# Side-chain recognition between an antibody Fv and a Strongyloidea alpha-galactosidase

The starting design is an antibody Fv that sits across several strands and adjoining loops of alpha-galactosidase from Strongyloidea. All structures and outcomes here are computed, not measured. Residues are numbered sequentially along the target, heavy chain (HC) and light chain (LC).

Target, possibly a single domain: MSNDLRVIAPEFRRILLNRDVIAIDQDPLGRMGRLMAYMSGISIYVKSITPVYAYDTSFAIAMLNRRNRTNAVQLRLRNLGLTNGRGYLLKNLWSNTPVITVYPSHTLRLRVPATGASMYRAELIKPA

Starting design: VH: QVQLQESGPGLVKPSQTLSLTCSFSGFPSPASMGFLGWIRQPSGKGLEWLAYIDNKGNIDYNPSLKSRLTISKDTSKNQVSLKITSVTAADTAVYFCAREDAHLLDYWGQGTLVTVSS VL: DIQMTQSTSSLSASVGDRVTITCRASQRIGTSVAWYQQKPGKAVKLLIYYASVLYSGVPSRFSGSGSGTDYTLTISSLQQEDFATYFCQQIYDDPPTFGQGTKLEIK

Predicted structure:
Amino acid sequence: MSNDLRVIAPEFRRILLNRDVIAIDQDPLGRMGRLMAYMSGISIYVKSITPVYAYDTSFAIAMLNRRNRTNAVQLRLRNLGLTNGRGYLLKNLWSNTPVITVYPSHTLRLRVPATGASMYRAELIKPA
Amino acid sequence: QVQLQESGPGLVKPSQTLSLTCSFSGFPSPASMGFLGWIRQPSGKGLEWLAYIDNKGNIDYNPSLKSRLTISKDTSKNQVSLKITSVTAADTAVYFCAREDAHLLDYWGQGTLVTVSS
Amino acid sequence: DIQMTQSTSSLSASVGDRVTITCRASQRIGTSVAWYQQKPGKAVKLLIYYASVLYSGVPSRFSGSGSGTDYTLTISSLQQEDFATYFCQQIYDDPPTFGQGTKLEIK
Repeated sequence: MSNDLRVIAPEFRRILLNRDVIAIDQDPLGRMGRLMAYMSGISIYVKSITPVYAYDTSFAIAMLNRRNRTNAVQLRLRNLGLTNGRGYLLKNLWSNTPVITVYPSHTLRLRVPATGASMYRAELIKPA
Repeated sequence: QVQLQESGPGLVKPSQTLSLTCSFSGFPSPASMGFLGWIRQPSGKGLEWLAYIDNKGNIDYNPSLKSRLTISKDTSKNQVSLKITSVTAADTAVYFCAREDAHLLDYWGQGTLVTVSS
Repeated sequence: DIQMTQSTSSLSASVGDRVTITCRASQRIGTSVAWYQQKPGKAVKLLIYYASVLYSGVPSRFSGSGSGTDYTLTISSLQQEDFATYFCQQIYDDPPTFGQGTKLEIK
């Protein structure tokens, strides 16, 4: 449980009350989130979630910024375990922006608010 | 349905403060706003990013201009404002309001021209 | 800062032509490039992101390619509404930086 998203600082507790965050925590796949990287004061967690196609899962990506300034991280998706060449539909759970398509070779630069969090759902695209 | 519209003074004298307002609408919720910000285009030159602010007041400034910039929001009016102090002719540009998410600028306003002239 | 260069400031073309606009980054940035369409007095439109992925609602005649430092935007069969200025943006690092733009004009 040491890398569980539920083990976070009290100032991030409101994140656990967000319906989309609760849905990710309660995902039927039952996998725990893993700390995948720490850079520039930002902790990056990745959790396998549904839907699953064959042996490949969808993912949730959470980033927690403990510093007093907004900062960004560069995340090559394959380095986080997003390796299916069919791609993923990426949704920002905080801003509810339009879903965009991303691929394992893409490097995302994602902004994380000062003393805040960002969370994304990367849904594996269905096979044809 | 997301709309951004800039307003500004048109003409500003050197050494004064330039004030700009972006009125926004069509976001389903305040959280869906992402980062709203300002980008300018001087005549005959490329675009230059100035600043972003989100619905919670988190701010990011272009470091080369930071000492002259102040960005703020008034969520009750759905407005984001930018001030640039001590303007010179180099600040003459078309100023755009734009929304950033994941470094993509997916919504822009029409731009407003500001001329700095004696 | 990462500099984005569009060496061609203007192009002339006719409706139906295939047009290619180029952009070069000052360092390797992989596929971290976006393309925009700008018309005077109109909101700028996002066309392409991650060098080649078409933004929602953008006509399929637009395409993009490139990796590393060299990128292209292609319009396969130019339409009347496509006469505009096109510029690239690197989405790799802060600050966001942009090409100078390439104006596409009626021949």

HC Asp60, HC Glu100 and LC Asp94 form salt bridges with target Arg111, and LC Asp94 also pairs with target Arg109. HC Leu104 and LC Tyr49 rest against target Ile100, while CDR-L2 covers target Tyr103, His106 and Leu108.

## Trial 1: HC F35W

HC Phe35, in CDR-H1, lies against target Thr70 and Arg111. Relative to the start, F35W is likely beneficial for binding, and it becomes the current lead. Tryptophan keeps both partners, although HC Ser32 and Asp101 lose contact with target Ser95. The larger ring may cover the same surface more fully.

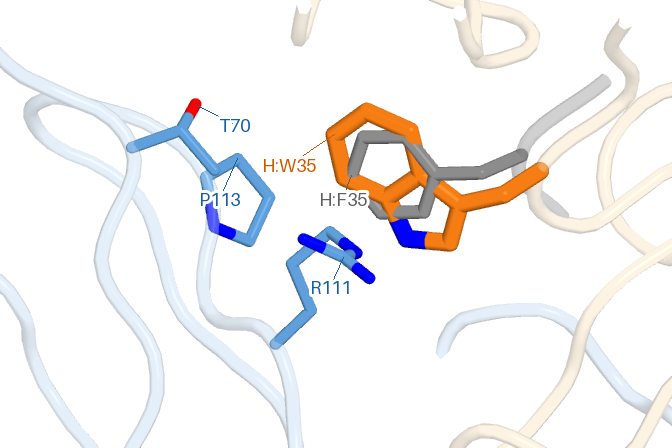
HC F35W beside target Thr70, Arg111 and Pro113, with the old side chain gray, the new one orange and target residues blue. These views use one predicted model apiece and draw its polar contacts as dashes; the text counts only contacts that most of the models share.

## Trial 2: HC Y52R

HC Tyr52, in CDR-H2, leans on target Arg111. Y52R is predicted to be very harmful to binding and is dropped. The variant has no reliable modelled placement, but repulsion between the two arginines is a plausible cause.

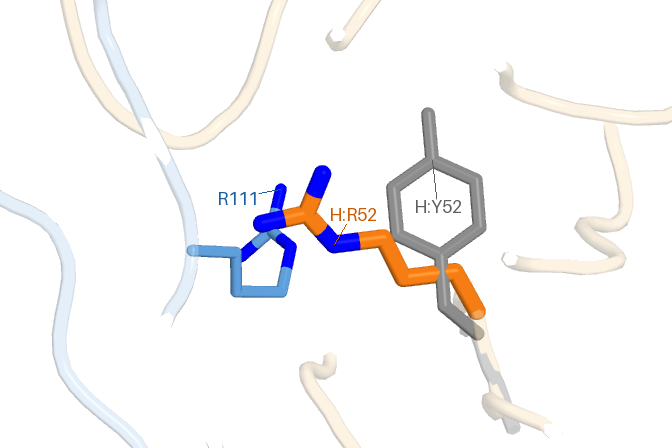
HC Y52R, overlaid on the earlier pose, with target Arg111.

## Trial 3: LC Y49W

The framework residue LC Tyr49 contacts target Ile100 and hydrogen-bonds to the backbone of target Thr101. Adding Y49W should make binding much weaker, so tyrosine stays. No dependable structure emerges; the bulkier indole may fit poorly and fail to replace the hydrogen bond.

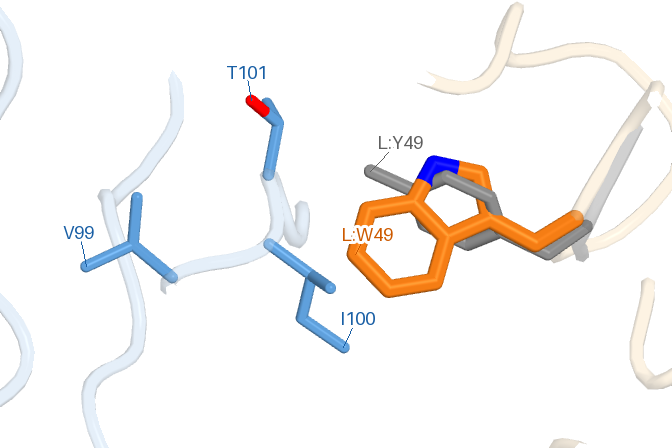
LC Y49W, overlaid on the earlier pose, with target Val99, Ile100 and Thr101.

## Trial 4: HC D54K

HC Asp54, in CDR-H2, only grazes target Pro113. The D54K variant shows greatly reduced predicted binding and is set aside. Its placement is uncertain, and so faint an original contact does not explain the loss. Charge reversal may be unfavorable near an arginine-bearing surface.

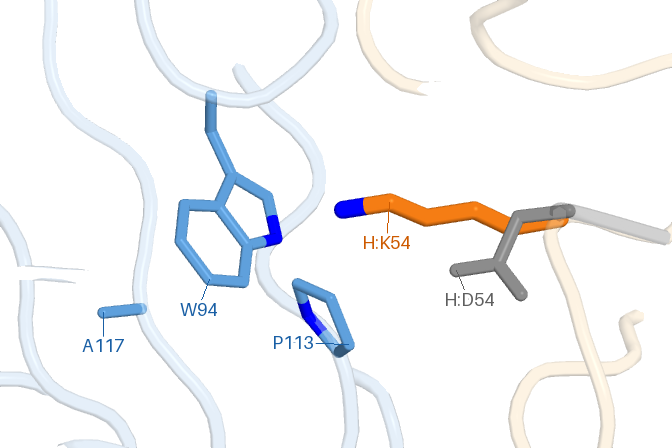
HC D54K, overlaid on the earlier pose, with target Trp94, Pro113 and Ala117.

## Trial 5: HC H103S

HC His103, in CDR-H3, presses against and hydrogen-bonds to target Arg109 and Arg111, including the Arg109 backbone. H103S is likely a large benefit for binding and joins F35W in the current lead.

Serine keeps only the backbone bond. Nearby, HC Arg99 replaces HC Asp101 as the hydrogen-bond partner of target Thr97, and the contacts with target Ser95 return. A smaller side chain may relieve crowding beside the arginines and let the loop settle.

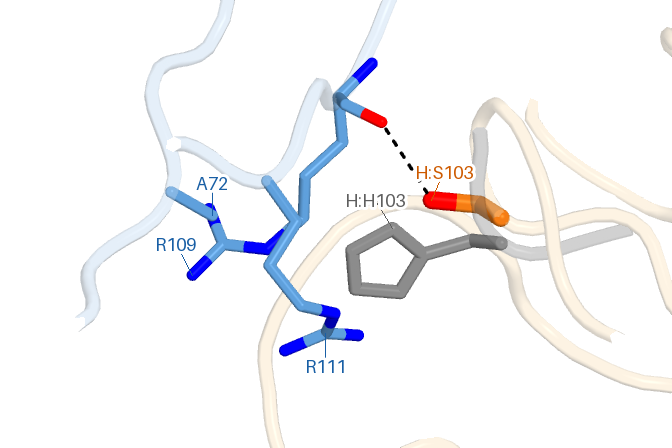
HC H103S with target Ala72, Arg109 and Arg111.

## Trial 6: HC D101N

HC Asp101, in CDR-H3, hydrogen-bonds to target Asn92, Ser95 and Tyr120 and lies against Asn92 and Pro98. D101N is computed to be inconsequential for binding and is not kept. Asparagine instead bonds to target Thr97 and the Pro98 backbone. This apparently even exchange suggests that the negative charge is dispensable.

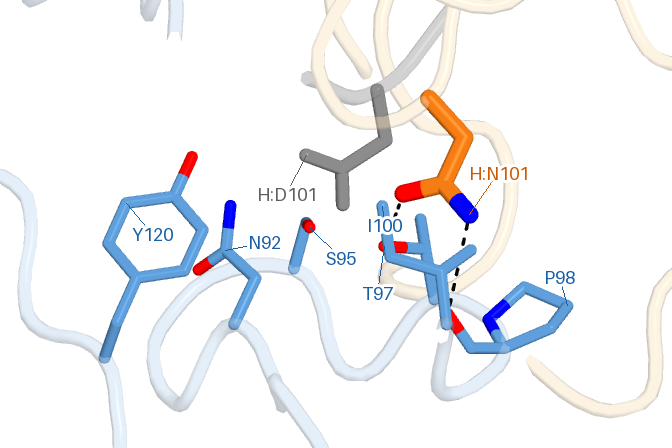
HC D101N with target Asn92, Ser95, Thr97, Pro98 and Tyr120.

## Trial 7: HC E100D

HC Glu100, in CDR-H3, forms a salt bridge with target Arg111. Introducing E100D should weaken binding, so glutamate remains. Aspartate preserves that bridge, but LC Asp94 loses its own to the same arginine, and HC Asp101 loses its bond to target Tyr120. The shorter reach probably forces neighbors to shift.

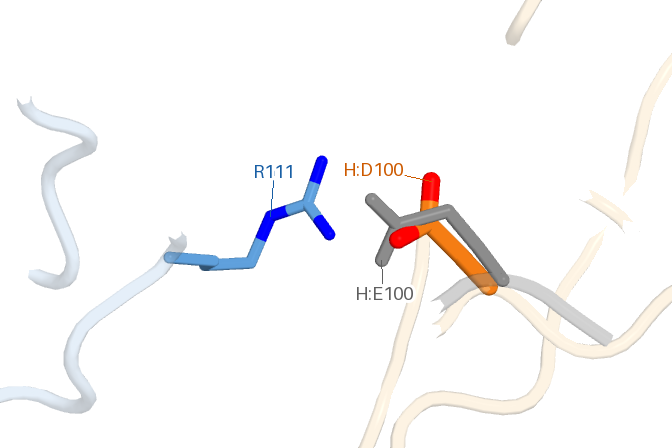
HC E100D with target Arg111.

## Trial 8: HC D101F

HC Asp101 still makes its polar contacts with target Asn92, Ser95 and Tyr120. The D101F variant shows improved modelled binding and becomes the current lead.

Phenylalanine nestles among target Lys91, Asn92, Pro98, Ile100 and Tyr120, while HC Asp60, Arg99 and Ser103 gain packing of their own. Since aspartate and asparagine fare alike, covering this partly nonpolar patch seems worth more than either set of hydrogen bonds.

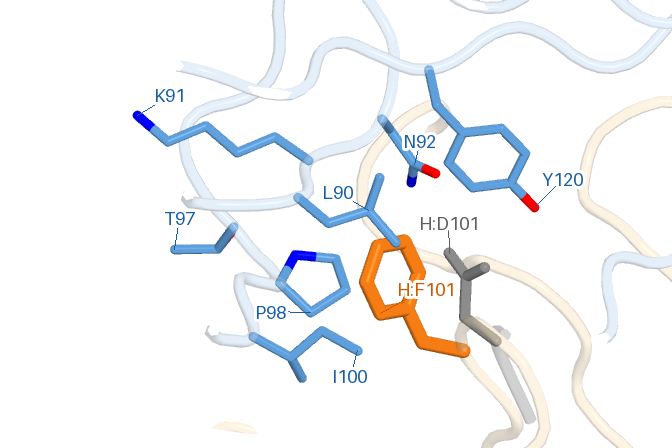
HC D101F with target Lys91, Asn92, Pro98, Ile100 and Tyr120.

## Trial 9: LC T31S

LC Thr31, in CDR-L1, just brushes target His106. Relative to the current lead, T31S is likely neutral for binding and is not adopted. Serine makes no persistent target contact, suggesting that the missing methyl group contributes little.

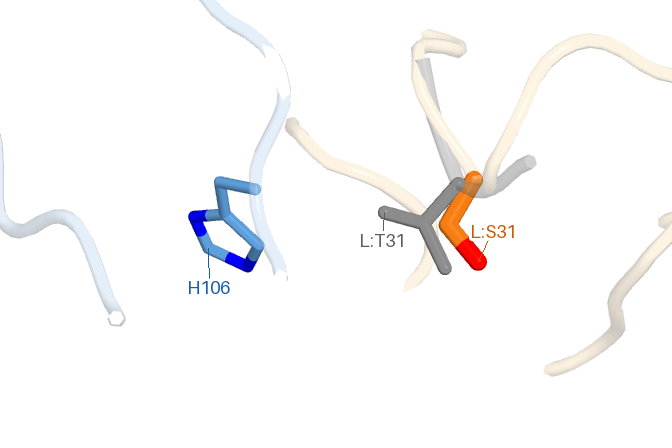
LC T31S with target His106.

## Trial 10: HC S32I

HC Ser32, in CDR-H1, skims target Asn92, Ser95, Thr97 and Pro98. S32I is predicted to harm binding and is discarded. Isoleucine meets target Ser95, but packing on the target arginines diminishes and LC Ser32 loses its bond to the target Thr107 backbone. The branched side chain may nudge the Fv out of position.

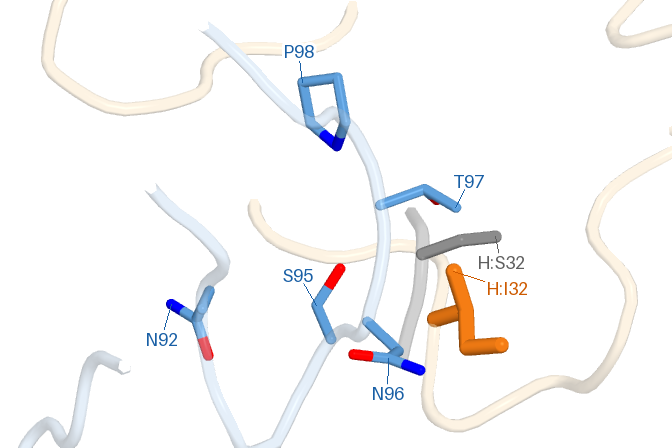
HC S32I with target Asn92, Ser95, Thr97 and Pro98.

## Trial 11: LC V53Y

LC Val53, in CDR-L2, rests on target Tyr103. With V53Y, binding should be weaker, and valine is retained. Tyrosine additionally reaches target His106, and LC Tyr50 takes over from LC Ser32 in bonding to the target Thr107 backbone. Accommodating the ring perhaps costs more than the added contact returns.

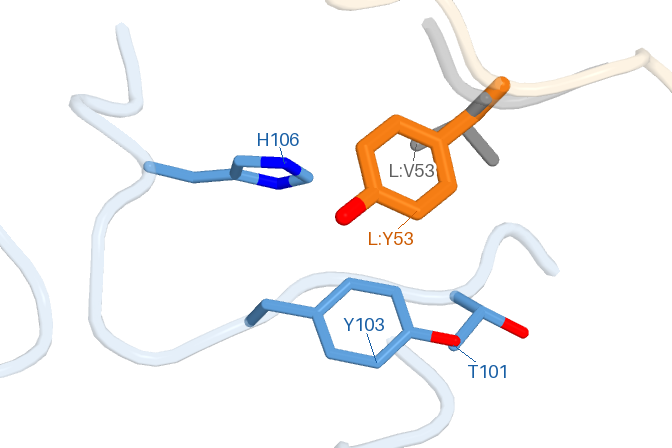
LC V53Y with target Thr101, Tyr103 and His106.

## Trial 12: HC D60Y

HC Asp60, in CDR-H2, touches target Thr70 and forms a salt bridge with target Arg111. The D60Y variant shows sharply reduced computed binding and is dropped. Tyrosine still lies against the arginine, but the bridge disappears, as does the HC Ile59 backbone bond to target Thr70. Packing apparently cannot substitute for charge pairing here.

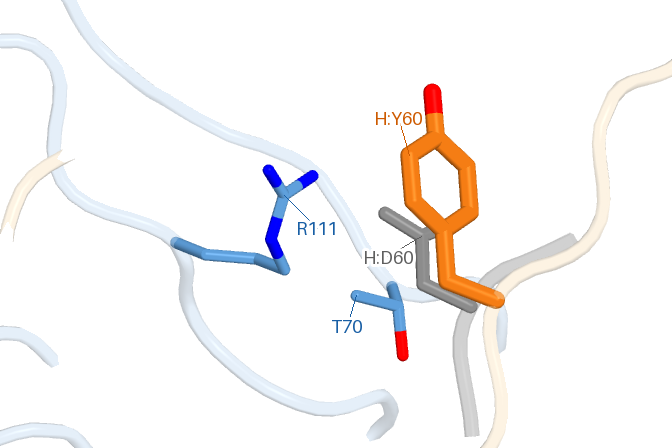
HC D60Y with target Thr70 and Arg111.

## Trial 13: LC Y92P

LC Tyr92, in CDR-L3, covers target Gln74 and Thr107 and bonds to Gln74 through its backbone. Y92P is likely detrimental to binding, leaving the current lead unchanged. Proline makes backbone bonds to target Gln74 and Arg109 but gives up the aromatic packing. That loss, perhaps with a more constrained loop, could explain the decline.

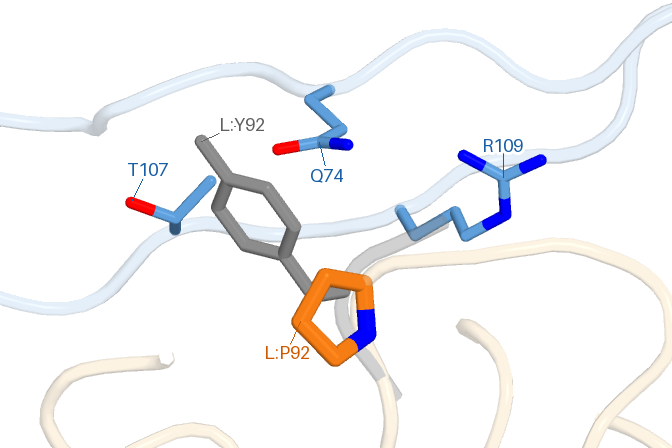
LC Y92P with target Gln74, Thr107 and Arg109.

## Trial 14: HC Y52F

HC Tyr52 still flanks target Arg111. Y52F is expected to be of little consequence for binding and is not carried forward. Phenylalanine contacts the arginine only lightly. Taken with Y52R, this suggests that an uncharged ring suits the position and the hydroxyl is optional.

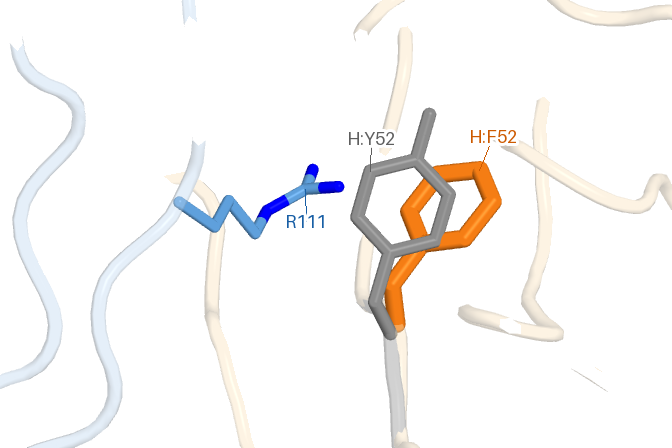
HC Y52F with target Arg111.

## Trial 15: HC A31I

HC Ala31, in CDR-H1, hydrogen-bonds through its backbone to target Asn92. Adding A31I should loosen binding, so alanine stays. Isoleucine keeps the bond and adds packing there, but HC Arg99 and Phe101 both lose contact with target Pro98. The extra bulk may disturb the seating of CDR-H3.

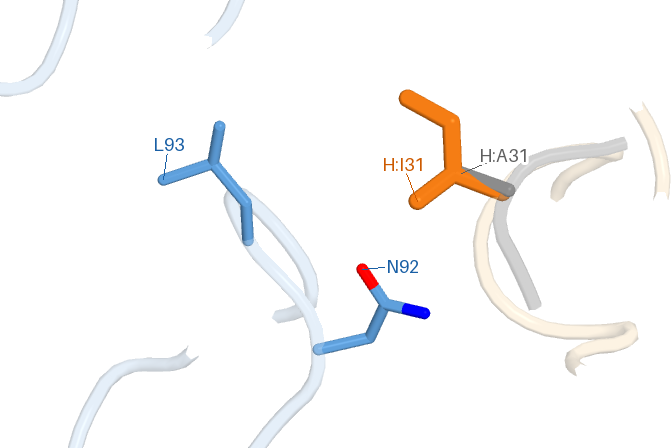
HC A31I with target Asn92 and Leu93.

## Trial 16: LC Y50N

LC Tyr50, in CDR-L2, lies over target His106 and Leu108. The Y50N variant shows essentially unchanged predicted binding, and the current lead stands. Asparagine loses the leucine contact but stays against the histidine and hydrogen-bonds to it, which plausibly compensates.

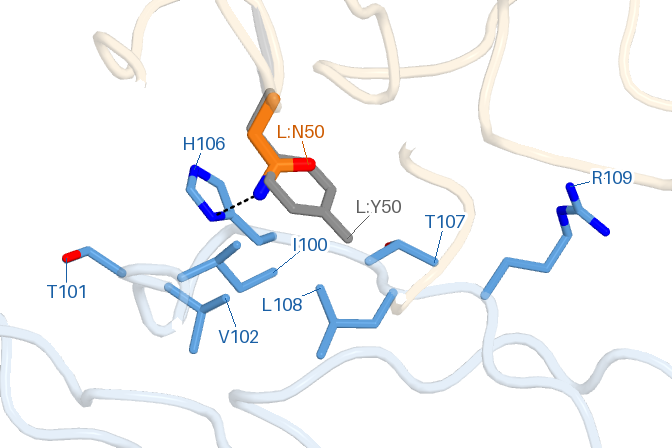
LC Y50N with target His106, Thr107 and Leu108.

## The final design and what the target favors

The best design carries HC F35W, H103S and D101F. It has a confidently modelled interface and is predicted to bind far better than the start.

Final design: VH: QVQLQESGPGLVKPSQTLSLTCSFSGFPSPASMGWLGWIRQPSGKGLEWLAYIDNKGNIDYNPSLKSRLTISKDTSKNQVSLKITSVTAADTAVYFCAREFASLLDYWGQGTLVTVSS VL: DIQMTQSTSSLSASVGDRVTITCRASQRIGTSVAWYQQKPGKAVKLLIYYASVLYSGVPSRFSGSGSGTDYTLTISSLQQEDFATYFCQQIYDDPPTFGQGTKLEIK

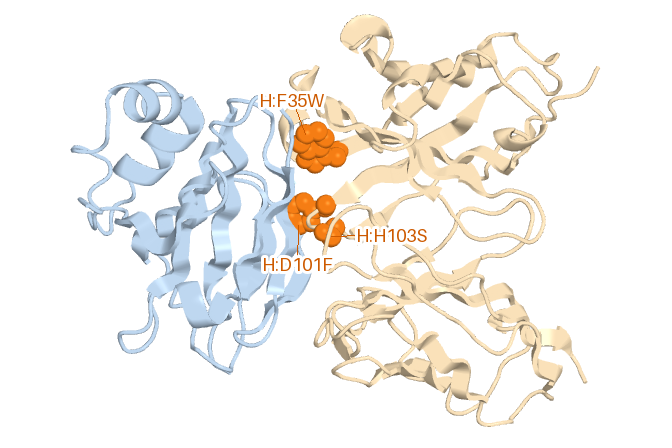
The whole final complex, with the target pale blue, the binder pale orange and side chains that differ from the start as orange spheres.

Around target Arg109 and Arg111, the predictions favor acids flanked by uncharged rings. HC Asp60 and the full reach of HC Glu100 supply charge, alongside LC Asp94, which is never varied. Tryptophan is preferred at HC 35, tyrosine or phenylalanine serves at HC 52, and a small, polar serine suits HC 103.

Around target Pro98, Ile100 and Tyr120, they favor hydrophobic coverage by HC Phe101, with tyrosine retained at LC 49. LC Tyr92 is worth keeping against target Gln74, whereas LC 31 tolerates serine and LC 50 asparagine.

The predictions disfavor positive charge at HC 52 or 54, loss of the HC 60 acid, proline at LC 92, and added bulk at HC 31, HC 32, LC 49 or LC 53. A larger side chain can gain a local contact while costing others across the interface.